# Nanobody mutations against an NgoFVII B3-like domain protein

The target is a bacterial protein containing the C-terminal B3-like DNA-binding domain of the type II restriction endonuclease NgoFVII.

Target sequence: MANKGNKFIVVLTESQLGWGEKRYTSSRNYRKGEAYLAIPRRIAQELELYNSNYKEGKDILGINIFNCTSSDGKFICQLKSQGSKSAGDKYAKQFSVNDDLRALGNWYSEINARVGDQIEVYFTSPCDICLTYLKK

Starting nanobody, numbered sequentially along the chain: EVQLLESGGGLVQPGGSLRLSCAASGRTLKYVPAAWFRQAPGKERELVSEIAAGGRINYADSVKGRFTISRDNSKNTLYLQMNSLKPEDTAVYYCNALIYSGGEWKDYWGQGTLVTVSS

Predicted structure:
């Protein structure tokens, strides 16, 4: 269970920024503004961040839905912890936007985030997350 | 540089009302987790009410239905409306904000405002 003060760093990739023009399959279309935050497996295990399909009761605040804001005061969204669709992987692999699919990608564009930049993910409560852009 | 200044405390009779204010300076309270705590003589400081960065509100069971927390971003001020006051509400009330400052998350506290509910 995540608690106030828990945190980790995300190093941004092209995929996380929502610029996935280079896909492994030609059938997969580029999706503008569909950004996400990768969750390292060690962090998902330590904080017990589960794949949204692992437990009953989908879309429950503090279990697989988290309120999210930015420390710069520029955006708000809901995040969902997600992983493999199969029941075999109980740990989440990413936070994806649950409500306004473009909110995170729009924020990345507004702060001019680039590949290799860092985002701090900080839990202000078990169900509340704040993102901070750590400019190098 | 971040400062929180409480006001609105005082002496009130049981059943009365007070409105506490917490004016913030040095940083906007917009999207900032903020709360009211209180400490009665001889007791530990306890959470009264909180408002999360995204607006989610919680109340201690002892004040539900009587107290209302709110935030006015245009005045950069957190409020606590206290109705149907009881002698057990007597305490010093503290404003709290969790703010990212100087590369780390810090809890900021005001100096407190005294509320006395007495016959």
């Amino acid at each position: 269970m995540a608690n106030k003060g828990n945190k980790f760093i995300v190093v941004l990739t092209e995929s996380q920024l929502g610029w996935g023009e280079k896909r492994y399959t030609s059938s997969r279309n580029y999706r503008k503004g569909e950004a996400y935050l990768a969750i390292p497996r060690r962090i998902a295990q330590e904080l017990e961040l589960y794949n949204s399909n692992y437990k009953e009761g989908k879309d429950i605040l503090g279990i697989n839905i988290f309120n999210c804001t930015s420390s710069d005061g520029k955006f708000i969204c809901q995040l969902k912890s997600q992983g493999s669709k199969s029941a075999g992987d109980k740990y989440a692999k990413q936070f994806s936007v649950n409500d306004d699919l473009r909110a995170l990608g729009n924020w990345y564009s507004e702060i001019n985030a680039r590949v290799g930049d860092q985002i701090e993910v900080y839990f202000t409560s078990p169900c509340d997350i704040c993102l901070t852009y750590l400019k190098k | 540089e971040v400062q929180l200044l409480e006001s609105g405390g005082g002496l009130v009779q049981p059943g009365g009302s007070l409105r506490l204010s917490c004016a913030a300076s040095g940083r906007t309270l917009k999207y900032v987790p903020a709360a009211w705590f209180r400490q009665a003589p001889g007791k530990e400081r306890e959470l009264v009410s909180e408002i999360a960065a995204g607006g989610r509100i919680n109340y201690a069971d002892s004040v539900k239905g009587r107290f209302t927390i709110s935030r006015d971003n245009s005045k950069n001020t957190l409020y606590l409306q206290m109705n149907s006051l009881k002698p057990e509400d007597t305490a010093v009330y503290y404003c709290n904000a969790l703010i990212y400052s100087g590369g780390e998350w810090k809890d900021y506290w005001g100096q407190g405002t005294l509320v006395t509910v007495s016959s």

Every structure here, and every gain, loss or neutral effect, is computed rather than measured.

## Step 1: Tyr31→Arg and Asp107→Ile

Does this variant gain or lose predicted affinity for the target? It loses affinity. The mutations add a positive charge to CDR1 and remove a negative one from CDR3. Neither the variant nor the starting nanobody has a reliable pose, so contacts cannot explain the loss. The starting design remains the current lead.

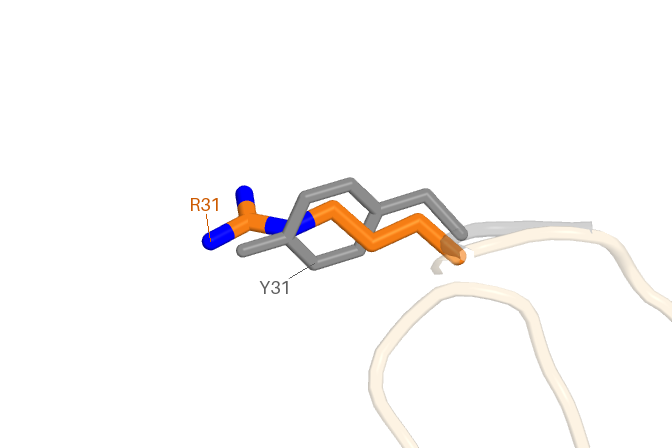
Tyr31→Arg, with the old side chain gray and the new one orange; target residues, blue in these close-ups, are too distant to appear here. In every panel, a dashed line is a polar contact in that particular model; only those that persist from model to model count as bonds in the text.

## Step 2: Arg27→Asn, Pro33→Asn and Tyr100→Leu

Suppose these three mutations were present. Would the nanobody be predicted to bind more poorly? Yes, it would. CDR1 gives up a charge and a rigid proline, and CDR3 an aromatic ring. Again there is no trustworthy pose to interpret, and the mutations are dropped.

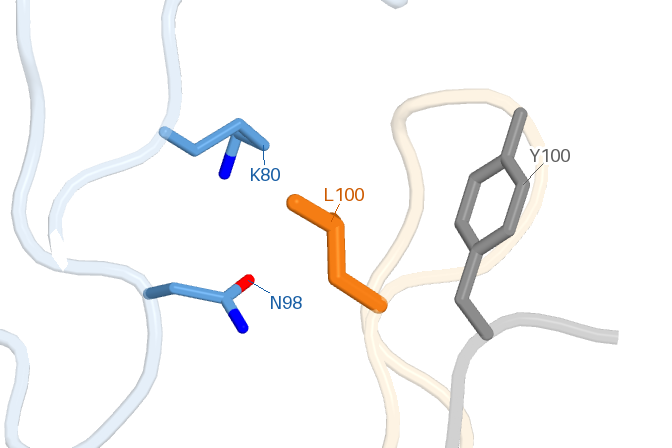
Tyr100→Leu with target Lys80 and Asn98, the old binder laid onto the new pose.

## Step 3: Tyr31→Glu

Is this variant worth pursuing for binding? No, it is predicted to bind worse. An acid may suit this CDR1 position less well than tyrosine, but without a dependable pose the reason stays open. The current lead is unchanged.

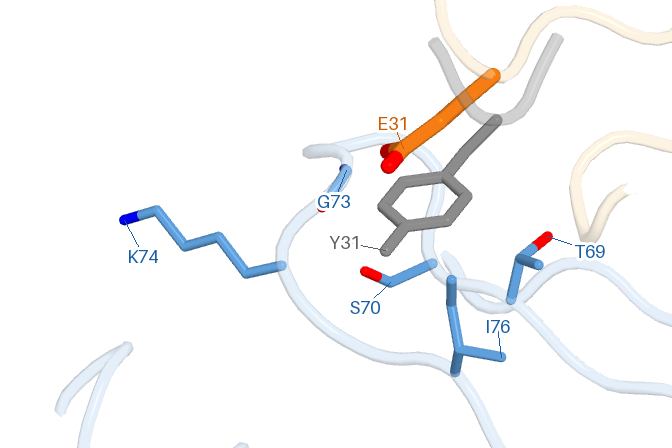
Tyr31→Glu with target Thr69, Ser70, Gly73, Lys74 and Ile76.

## Step 4: Tyr31→Phe and Gly54→Val

Does predicted affinity rise or fall with this pair? It rises sharply, and the variant becomes the current lead.

A well-defined pose now emerges. Phe31 in CDR1 rests against Gly73 in a target loop, while Val54 in CDR2 lies against Asn67 and Ile76 on the target's strands. Removing a hydroxyl and adding a branched side chain both supply nonpolar surface, which plausibly suits this uncharged patch. The pair arrives together, so neither mutation can claim the gain alone.

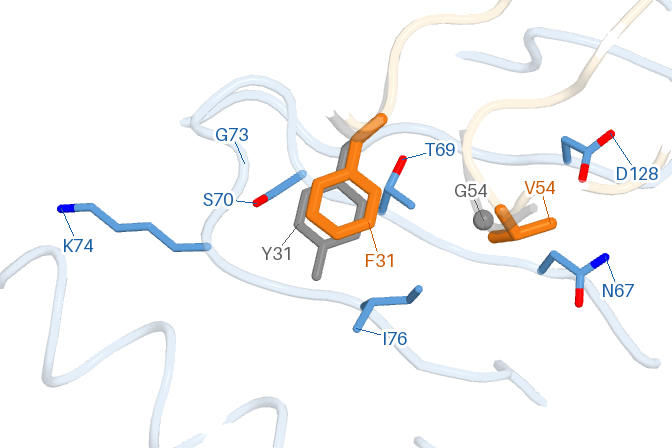
Tyr31→Phe and Gly54→Val with target residues including Asn67, Gly73 and Ile76.

## Step 5: Pro33→Glu, Val54→Ile and Arg56→Leu

With these mutations in place, would predicted binding be poorer? Yes, much poorer, so the current lead stays.

In the lead, Pro33 sits against target Thr124, Val54 meets target Asn67 and Ile76, and Arg56 in CDR2 makes a hydrogen bond to target Ser125 and a salt bridge with target Asp128. The variant has no reliable pose. Leucine can make neither of arginine's polar interactions, though the new charge at 33 or extra bulk at 54 could also contribute.

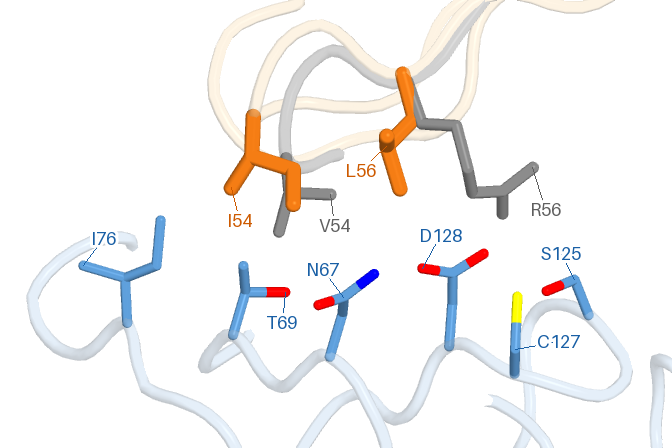
Val54→Ile and Arg56→Leu on the earlier design's pose, with target residues including Asn67, Ile76, Ser125 and Asp128.

## Step 6: Val54→Met and Arg56→His

Is this pair worth keeping for binding? No, predicted binding is far worse, and the pose becomes uncertain.

Methionine is longer and more flexible than the valine that fits against target Asn67 and Ile76. Histidine is shorter than arginine and mostly uncharged, making it an unlikely salt-bridge partner for target Asp128. Either mutation could be responsible.

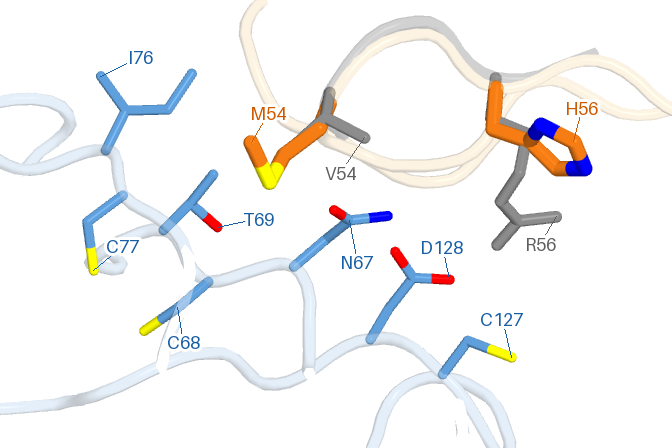
Val54→Met and Arg56→His with target residues including Asn67, Ile76 and Asp128.

## Step 7: Tyr100→Thr, Trp105→Lys and Asp107→Tyr

Do these CDR3 mutations strengthen or weaken predicted binding? They weaken it greatly and are discarded.

In the current lead, Tyr100 leans on target Thr132, and Asp107 forms a salt bridge with target Lys4. Trp105 covers target Ser71, Tyr122 and Cys130 and hydrogen-bonds to target Glu120. The variant yields no convincing pose. Losing tryptophan's broad ring is a plausible cause, but this step does not isolate it.

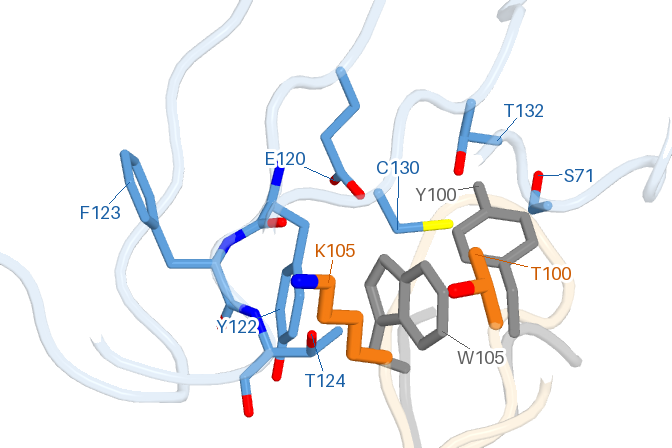
Trp105→Lys and Tyr100→Thr on the earlier design's pose, with target residues including Glu120, Tyr122, Cys130 and Thr132.

## Step 8: Ala52→Gly

Suppose this one methyl group were removed. Would the nanobody be a poorer binder in the model? Yes, a far poorer one, and the current lead stands.

Ala52 only grazes target Asp128, yet the glycine variant has no reliable pose. So slight a contact does not explain the loss. Glycine may loosen the CDR2 backbone that positions Val54 and Arg56.

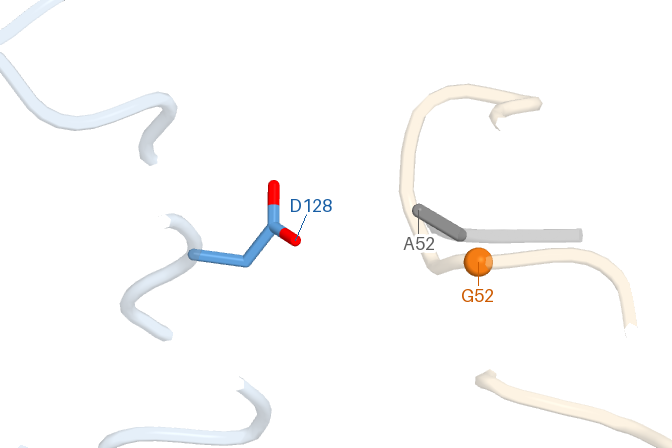
Ala52→Gly with target Asp128.

## Step 9: Tyr100→Arg

Is this mutation worth pursuing for binding? Yes, it is predicted to bind better, and it joins the current lead.

Like tyrosine, Arg100 packs against target Thr132, but it also forms a salt bridge with target Glu120. Its long side chain appears to preserve the packing while bringing a positive charge to the acid. The gain comes even though this model lacks the hydrogen bond from Arg56 to target Ser125 and the contact between Trp105 and target Ser71.

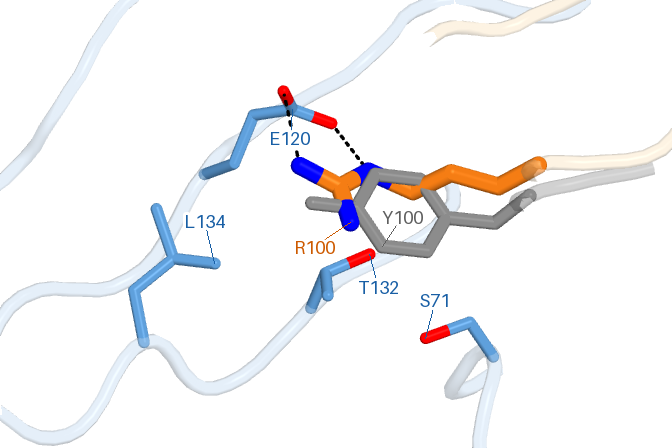
Tyr100→Arg with target Ser71, Glu120, Thr132 and Leu134.

## Step 10: Phe31→Thr, Ala53→Asn and Leu98→Val

Does this variant gain or lose predicted affinity? It loses a great deal and is set aside.

In the current lead, Phe31 covers target Thr69, Gly73 and Ile76, whereas threonine merely brushes that region. In CDR3, Leu98 reaches target Lys4 and Thr124, but valine reaches only Lys4. Val54 also trades target Ile76 for Cys68.

Ala53 in CDR2 rests on target Thr69. Asparagine there touches target Thr124 and hydrogen-bonds to it, to Thr69 and to the backbone of Ile129. These bonds apparently fail to offset the lost packing, perhaps because polar groups must shed water to form them.

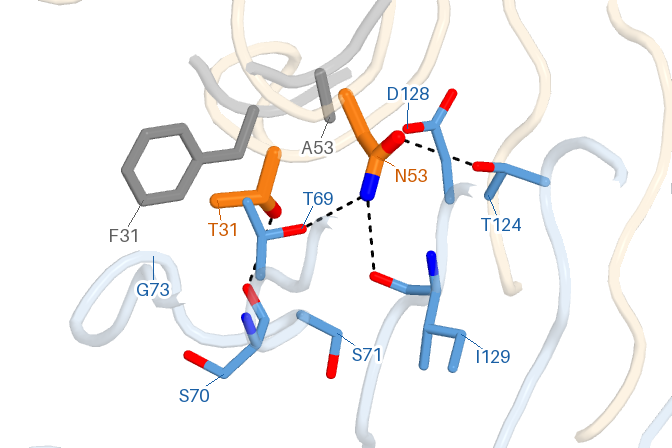
Phe31→Thr and Ala53→Asn with target residues including Thr69, Gly73, Thr124 and Ile129.

## Step 11: Phe31→Leu, Ala34→Ser and Leu98→Phe

Would these mutations make the nanobody a poorer binder? No, a better one by prediction, and all three enter the current lead.

Leu31 keeps phenylalanine's contacts with target Gly73 and Ile76 but gives up Thr69. Position 34 in CDR1 makes no stable target contact as either residue. Phe98 retains target Lys4 and Thr124 and adds Tyr122, while Trp105 gains target Thr124. Fuller aromatic coverage of this strand is a reasonable explanation, though the mutations are not tested separately.

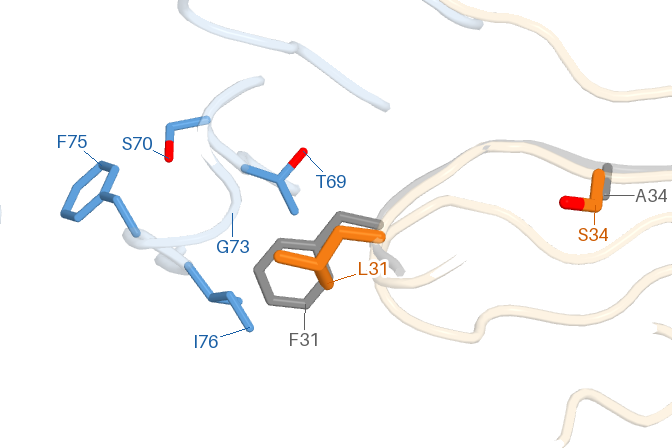
Phe31→Leu and Ala34→Ser with target residues including Thr69, Gly73 and Ile76.

## Step 12: Pro33→Tyr and Arg56→Gln

Is this variant worth taking forward for binding? No, it is predicted to bind far worse.

In the current lead, Pro33 touches target Thr124, and Arg56 again holds target Ser125 as well as Asp128. Neither replacement keeps a lasting target contact. Glutamine lacks arginine's charge and reach, and tyrosine may not fit where compact proline does.

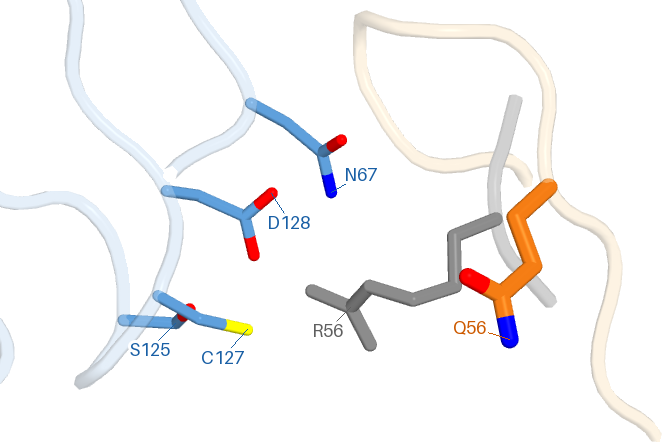
Arg56→Gln with target Asn67, Ser125, Cys127 and Asp128.

## Step 13: Asp107→Asn

Does this variant gain or lose predicted affinity? Neither; it is about unchanged, and the current lead keeps Asp107.

The salt bridge with target Lys4 gives way to a glancing contact. That bridge therefore seems to contribute little, perhaps because water competes for both charges.

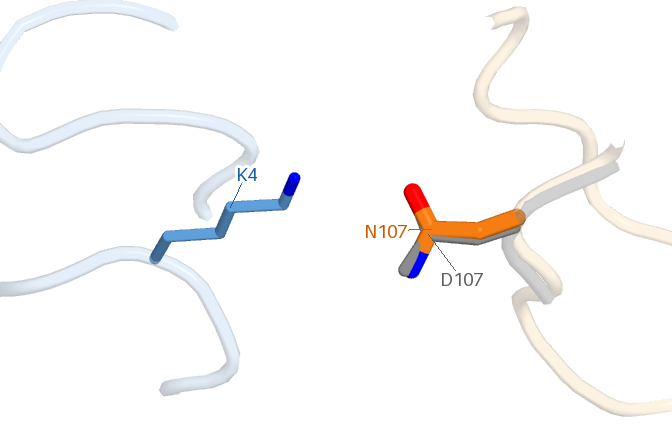
Asp107→Asn with target Lys4.

## Step 14: Leu31→Glu, Ala52→Leu and Val54→Ile

Suppose all three were present. Would predicted binding suffer? Yes, severely, so none is kept.

In the current lead, Leu31 lies against target Gly73 and Ile76, Ala52 skims target Asp128, and Val54 meets target Asn67. The variant cannot be placed with confidence. Glutamate would bring charge to a nonpolar contact, echoing step 3, and the larger CDR2 side chains may crowd the interface.

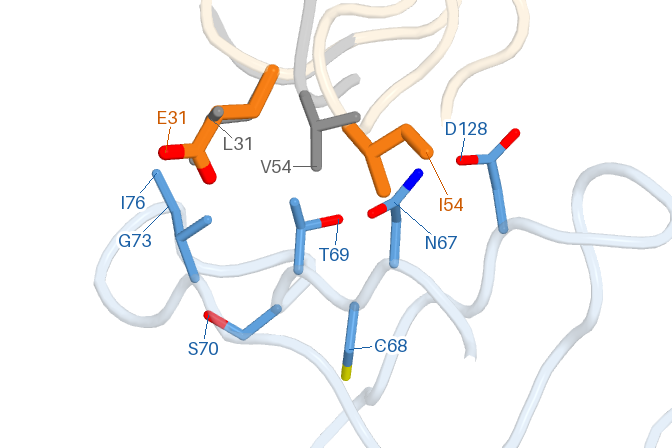
Val54→Ile and Leu31→Glu on the earlier design's pose, with target residues including Asn67, Gly73 and Ile76.

## Step 15: Leu31→Asn, Val54→Asn and Ile57→Thr

Are these mutations worth pursuing for binding? No, predicted binding is much worse, and the current lead stays.

Asn31 keeps target Gly73, adds Thr69 and hydrogen-bonds to the backbone of Ser70, but loses Ile76. Asn54 still meets target Asn67, position 57 in CDR2 has no stable target contact before or after, and Arg100 adds packing against target Glu120. As in step 10, new hydrogen bonding does not seem to repay the loss of nonpolar contact.

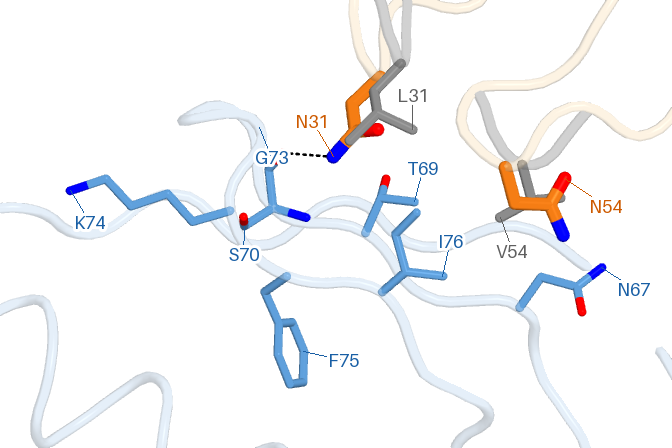
Leu31→Asn and Val54→Asn with target residues including Asn67, Ser70, Gly73 and Ile76.

## What this target wants from a binder

The best design comes from step 11 and carries Tyr31→Leu, Ala34→Ser, Gly54→Val, Leu98→Phe and Tyr100→Arg. It has a confidently modelled interface and is predicted to bind far better than the start.

Final sequence: EVQLLESGGGLVQPGGSLRLSCAASGRTLKLVPSAWFRQAPGKERELVSEIAAVGRINYADSVKGRFTISRDNSKNTLYLQMNSLKPEDTAVYYCNAFIRSGGEWKDYWGQGTLVTVSS

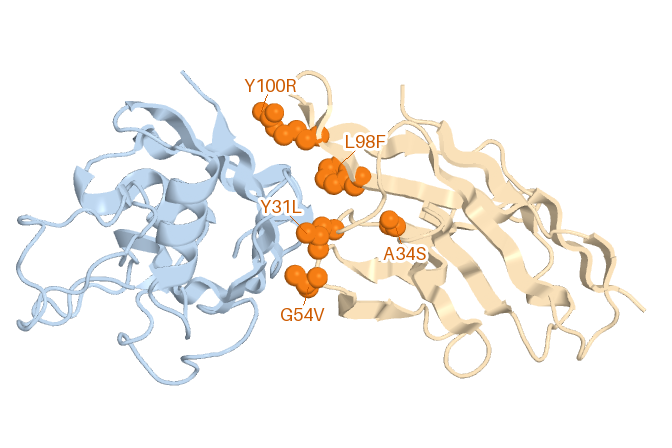
The final complex, with the target pale blue, the binder pale orange and side chains that differ from the start as orange spheres.

The predictions favor nonpolar side chains on the target's uncharged patch: leucine or phenylalanine at binder position 31 against Gly73 and Ile76, and valine at 54 against Asn67. The best design also keeps compact Pro33 and Ala53 against target Thr124 and Thr69. In CDR3, aromatic Phe98 and Trp105 cover target Tyr122 and Thr124, with the tryptophan also hydrogen-bonding to Glu120.

The predictions also favor arginines facing the target's acids, with binder Arg100 at Glu120 and Arg56 at Asp128. The evidence is most direct for Arg100, since Arg56 is only replaced alongside other residues. Binder Asp107 can become asparagine with little predicted effect.

The models argue against glycine at 52 and glutamate at 31. More tentatively, because these mutations come in groups, they disfavor other polar residues at 31, larger or polar residues at 54, and replacing Pro33, Arg56 or Trp105. Variants that trade nonpolar packing for extra hydrogen bonds are predicted to bind much worse.